Interviewer: An arginine sits in a loop of the target, next to a glutamate, at the site this nanobody faces. The target is a putative methylmalonyl-CoA epimerase from the Terrabacteria group.

Target sequence: MFDAQRVVQIGVVVKNLDEAMQYYAENFGMGPFALMDSDVAAANYYGQRRPQHNRIALCRLGPVVFELIECLSGDCVHADYLKEHGEGVDHICFQVDNLEEEIKAFEARGFRYIEGDEREGFAYIDGDKVGGMKIEMVDYDMMAFYEKLLEEQNEGKE

Starting nanobody: QVKLEESGGGLVQAGGSLRLSCAASGSIDYLLTMGWFRQAPGKEREFVADINLNDGDTYYADSVKGRFTIYRDNYKNTVYLQMNSLKPEDTAVYYCNAFDPLRRTNYWGQGTQVTVSS

Co-folded model of the target and the binder:
Amino acid sequence: MFDAQRVVQIGVVVKNLDEAMQYYAENFGMGPFALMDSDVAAANYYGQRRPQHNRIALCRLGPVVFELIECLSGDCVHADYLKEHGEGVDHICFQVDNLEEEIKAFEARGFRYIEGDEREGFAYIDGDKVGGMKIEMVDYDMMAFYEKLLEEQNEGKE
Amino acid sequence: QVKLEESGGGLVQAGGSLRLSCAASGSIDYLLTMGWFRQAPGKEREFVADINLNDGDTYYADSVKGRFTIYRDNYKNTVYLQMNSLKPEDTAVYYCNAFDPLRRTNYWGQGTQVTVSS
Repeated sequence: MFDAQRVVQIGVVVKNLDEAMQYYAENFGMGPFALMDSDVAAANYYGQRRPQHNRIALCRLGPVVFELIECLSGDCVHADYLKEHGEGVDHICFQVDNLEEEIKAFEARGFRYIEGDEREGFAYIDGDKVGGMKIEMVDYDMMAFYEKLLEEQNEGKE
Repeated sequence: QVKLEESGGGLVQAGGSLRLSCAASGSIDYLLTMGWFRQAPGKEREFVADINLNDGDTYYADSVKGRFTIYRDNYKNTVYLQMNSLKPEDTAVYYCNAFDPLRRTNYWGQGTQVTVSS
């Protein structure tokens, strides 16, 4: 039961994560950013296991998480976006209760499940690309994930 | 933090079988998957198979599907790769891999050589 009111994240692909973080922090007061170096040897990409290495920055943006993604190497849908469009809004993310059921429901409507891992609790679907964006679904509390990652990052600095 | 110890490699005739083992120790509570990659001389490392440590779900590369079987022993935090109907193109160093989804980080074993003679 997909609910568009459960928007939890906006994702943006950038060429340089450090410059993007500085831009948003200095011009709009966005932050603090929680950083993640995502090096996945066997990500699920169009039904195949492929390596992906991304740098990711997360911050709070009102009721949602703002995600900046820099693709370093490998195969991922964000790298595909960058190659086709340059920098931009890659996806909007929604929280769902049953990820596997929602994936199946969207596939029955002609969407494609292009990247994700139901055990990690995330999935990207792609349809007609109206507006150039993908739709992401997660089955976990995205804000709580950001807060935990930021807390762990700050504890390491103490 | 996570230590992976592989064993079971060796030399085998085409059509033969081998079983690889990988034991995980250390801070293993957060691991989501364990699996195997391989690298032949002059080639890039490639995915072979993995298993989800929570539900036992498995996934195989097309080149090994039907010939290789991955499975685990929960008591020993050990994953096995049964390799049947081996071909010369299966010759490679086989690396155990474990994935930590919290940090999105991979751990690797030292590698074990598998050589399939024609």

What is the evidence based on?

Designer: Every structure and outcome here is computed, with nothing measured in a lab. Numbering runs sequentially along each chain, without an antibody scheme.

Interviewer: The starting design is our incumbent. What does L to H at position 32, in CDR1, do?

Designer: Predicted binding is far weaker. The binder's L32 rests against the target's R119 and E120, and with histidine the complex has no reliable placement. A polar ring may fit poorly against the carbon stems of those side chains.

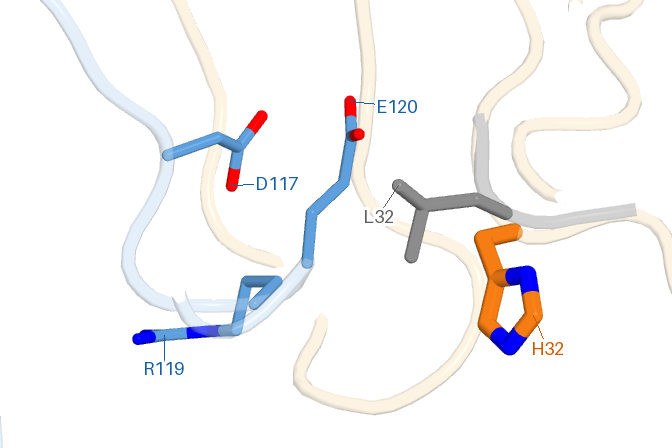
L to H at position 32, overlaid on the earlier pose near target D117, R119 and E120, with the old side chain gray, the new orange and target residues blue. The close-ups each come from a single predicted structure, whose polar contacts are dashed; a bond that most other predictions lack is treated as absent in the text.

Interviewer: And T to F at position 33, next door?

Designer: It underperforms badly in silico. T33 has no consistent target contact, yet phenylalanine leaves the binding arrangement uncertain. Crowding is possible, but the contacts don't explain it.

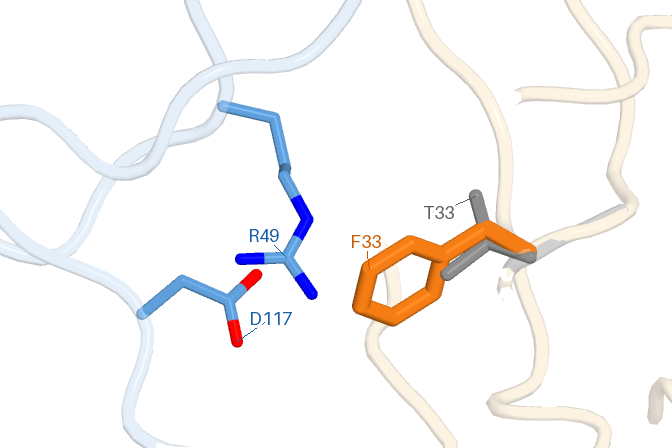
T to F at position 33, overlaid on the earlier pose near target R49 and D117.

Interviewer: What about N to H at position 106, in CDR3?

Designer: The modelled interaction gets much weaker. N106 hydrogen-bonds to the target backbone at D39 and A41 and lies against A41. Histidine yields no dependable pose, perhaps because its ring cannot match the amide's geometry.

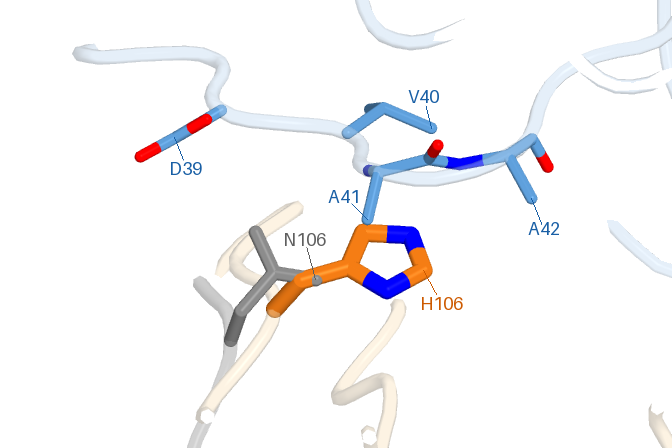
N to H at position 106, beside target D39, V40, A41 and A42.

Interviewer: How does R to L at position 104, also in CDR3, fare?

Designer: Predicted binding is much weaker. R104 lies along the target's M36 and S38, hydrogen-bonds to S38, pairs backbone to backbone with D39 and forms a salt bridge with E120. Leucine lacks arginine's reach and charge, which may be why no convincing complex emerges.

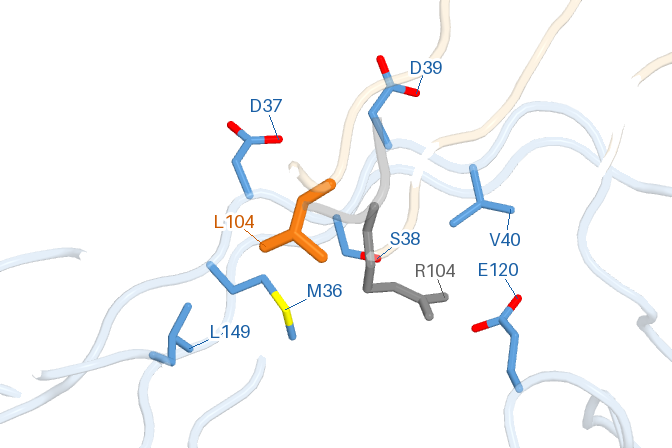
R to L at position 104, overlaid on the earlier pose near target M36, S38, D39 and E120.

Interviewer: In the same loop, P to T at position 101?

Designer: This underperforms by a wide margin in silico. P101 sits against the target's E120, whereas the threonine variant cannot be placed with confidence. Proline restricts the backbone, so it may also hold CDR3 in shape.

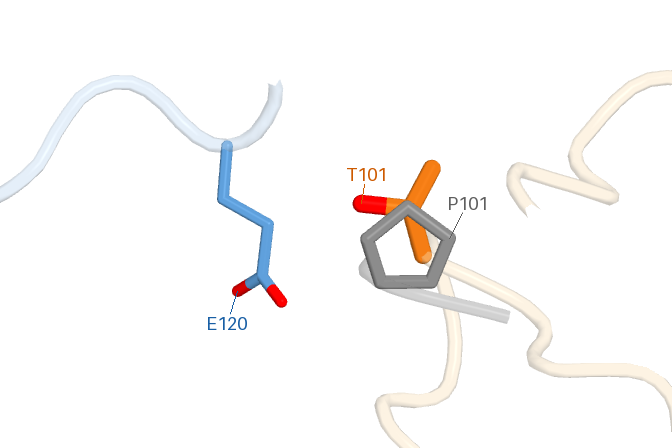
P to T at position 101, overlaid on the earlier pose near target E120.

Interviewer: What follows from T to L at position 105?

Designer: A far weaker modelled interaction. T105 only grazes the target's D39, yet leucine leaves the pose in doubt. So light a contact hardly explains the loss.

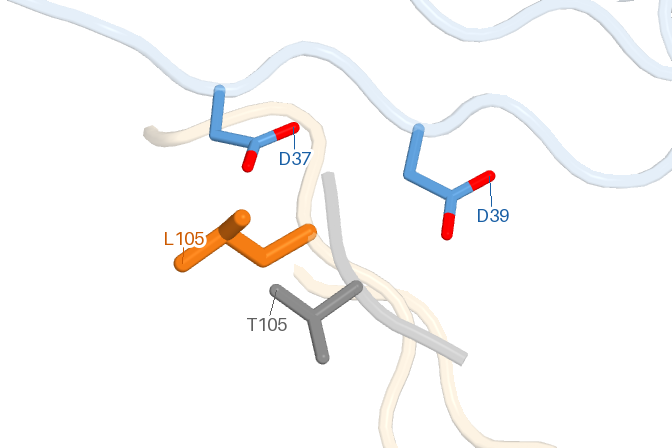
T to L at position 105, beside target D37 and D39.

Interviewer: Over in CDR2, N to K at position 54?

Designer: It outperforms in silico and becomes the incumbent. Neither residue keeps a regular contact with the target. Added positive charge might suit this acidic protein at a distance, but that is conjecture.

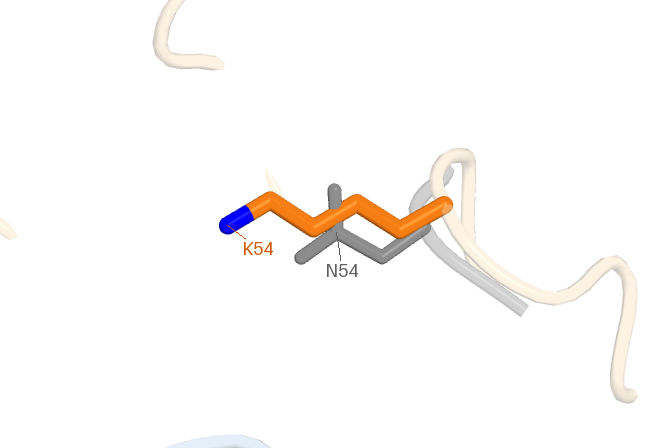
N to K at position 54, with no target residue close enough to draw.

Interviewer: With K54 in place, what about P to Y at position 101?

Designer: Predicted binding is far weaker. Proline's contact with the target's E120 gives way to an unresolved pose. Small and large replacements both fare poorly, suggesting that proline's own shape matters.

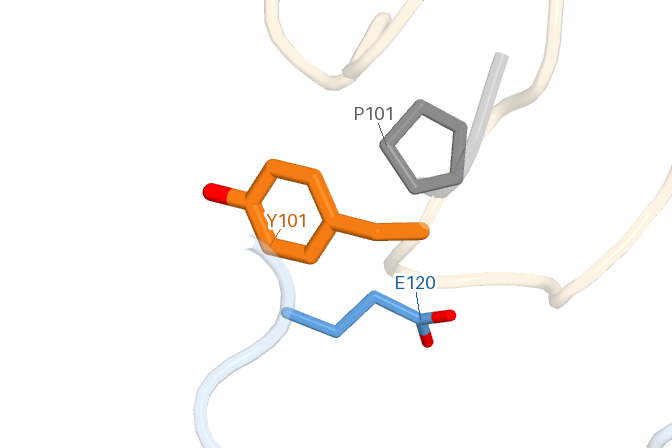
P to Y at position 101, beside target E120.

Interviewer: And T to F at position 33 on this incumbent?

Designer: Again it underperforms heavily in silico. Threonine still has no lasting target contact, and phenylalanine still gives no trustworthy placement.

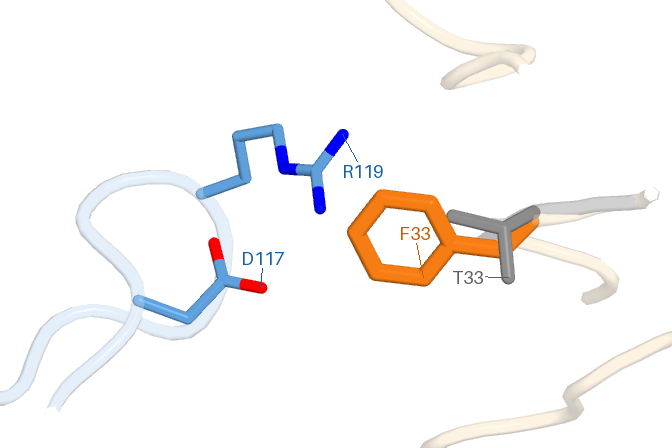
T to F at position 33, overlaid on the earlier pose near target D117 and R119.

Interviewer: What of L to H at position 32 alongside K54?

Designer: The modelled interaction gets much weaker. Here L32 leans only on the target's E120, but histidine again leaves the complex unsettled, consistent with a preference for leucine's nonpolar shape.

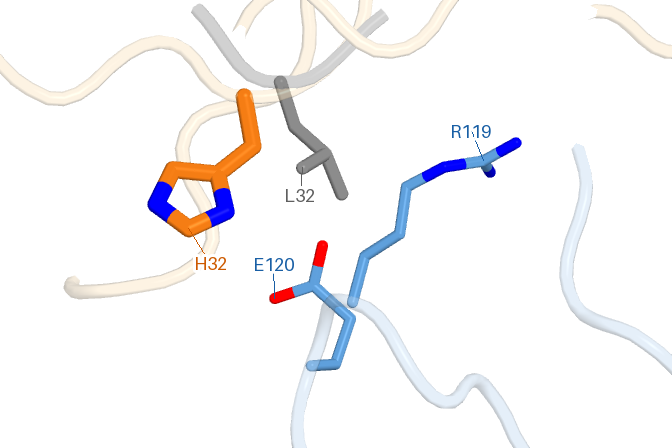
L to H at position 32, beside target R119 and E120.

Interviewer: How does N to D at position 106 compare?

Designer: Predicted binding is weaker. Aspartate keeps the contact and backbone hydrogen bond with the target's A41 but loses the bond to D39. Elsewhere, the binder's Y59 loses its bond to the target's G47 backbone. Aspartate resembles asparagine in shape but cannot donate a side-chain hydrogen bond, and it brings negative charge near D39. Together with histidine's result, that suggests both shape and donor matter.

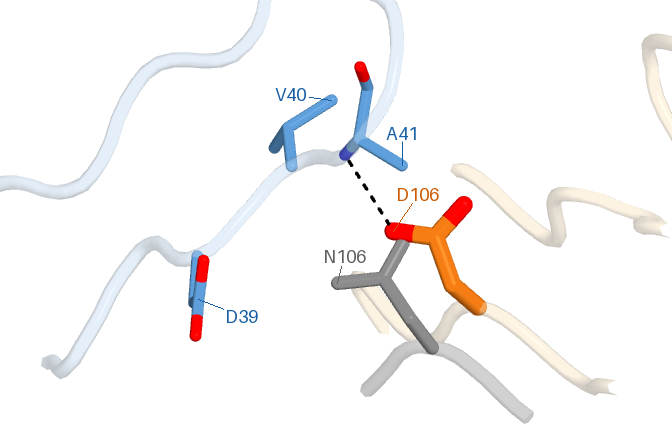
N to D at position 106, beside target D39, V40 and A41.

Interviewer: Next, N to Y at position 52, in CDR2?

Designer: The modelled interaction gets far stronger, and this becomes the incumbent. N52 rests against the target's R119 alone. Tyrosine keeps that contact, lies against R49 and D117, and hydrogen-bonds to N44, R49 and D117. Its ring offers a broad surface while its hydroxyl can donate and accept, which probably suits this polar patch. The binder's D57 also settles against R119, though Y59 loses its bond to the G47 backbone.

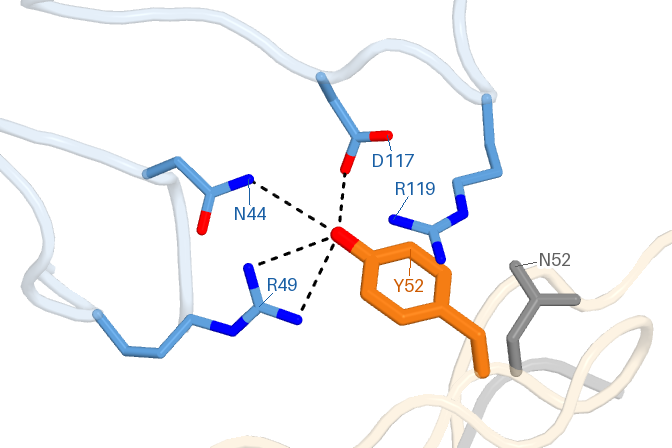
N to Y at position 52, among target N44, R49, D117 and R119.

Interviewer: From there, Y to D at position 52?

Designer: It underperforms greatly in silico. Aspartate touches the target's R119 and forms a salt bridge with it, but abandons N44, R49 and D117. The binder's L32 and P101 lose contact with E120 while F99 gains it, and D57 no longer lies against R119. Reach across the patch seems worth more than another charge pair.

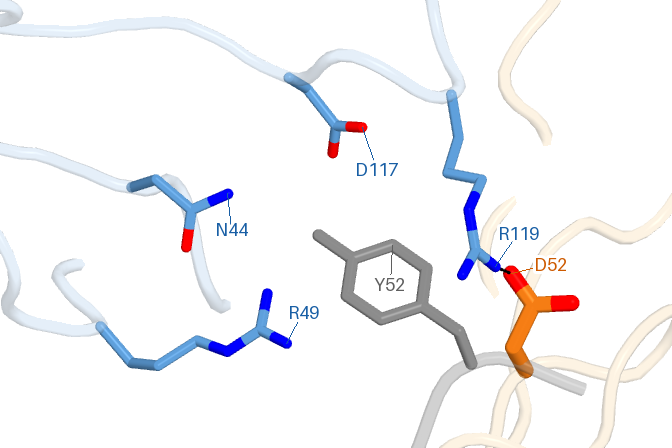
Y to D at position 52, among target N44, R49, D117 and R119.

Interviewer: What does T to K at position 105 do?

Designer: Predicted binding is essentially unchanged, so the incumbent stays. Lysine, like threonine, just brushes the target's D39. Since a long side chain is tolerated, leucine's problem may be its branching or nonpolar character rather than size alone.

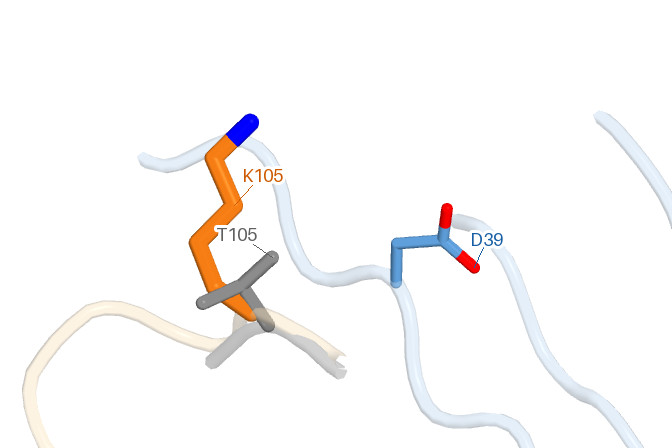
T to K at position 105, beside target D39.

Interviewer: And R to T at position 104?

Designer: The modelled interaction gets weaker. Threonine hydrogen-bonds to the target's D37 backbone but gives up arginine's contacts with M36, S38, D39 and E120. Like leucine, it is shorter and uncharged, so it presumably cannot link that strand to E120.

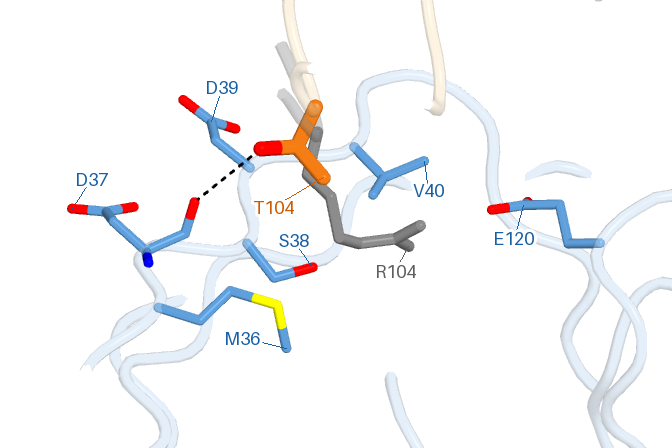
R to T at position 104, beside target M36, D37, S38, D39 and E120.

Interviewer: Which design comes out best overall?

Designer: The one carrying two mutations, N to K at position 54 and N to Y at position 52. It far outperforms the start in silico, with a confidently predicted interface.

Final nanobody: QVKLEESGGGLVQAGGSLRLSCAASGSIDYLLTMGWFRQAPGKEREFVADIYLKDGDTYYADSVKGRFTIYRDNYKNTVYLQMNSLKPEDTAVYYCNAFDPLRRTNYWGQGTQVTVSS

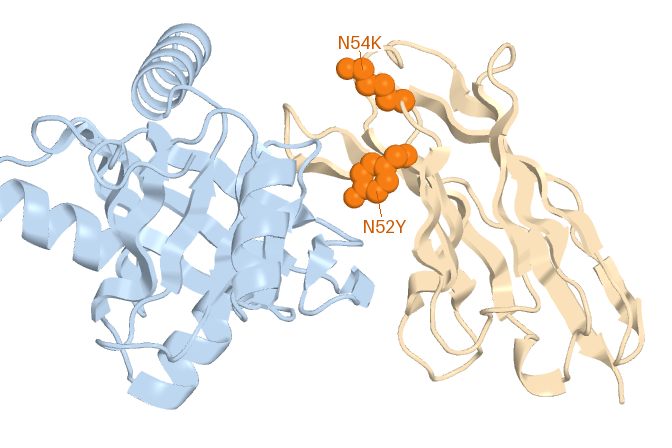
The whole final complex, with the target pale blue, the binder pale orange and the side chains that differ from the start as orange spheres.

Interviewer: So what does this target want from a binder?

Designer: The predictions favor tyrosine at binder position 52, spanning the target's N44, R49, D117 and R119. In CDR3 they favor a long, positive R104 reaching S38 and E120, an N106 amide against the backbone of D39 and A41, and a rigid P101. L32 supplies nonpolar contact with R119 and E120, and K54 helps for unclear reasons.

Other binder contacts go untested by mutation: D50 pairs with the target's R49, D55 and D57 pair with R119, and the aromatic F37, F47, Y59, F99 and W108 cover V40, A41, A42 and R49.

The predictions disfavor histidine at 32 or 106, aspartate at 52 or 106, phenylalanine at 33, leucine at 105, and giving up P101 or R104.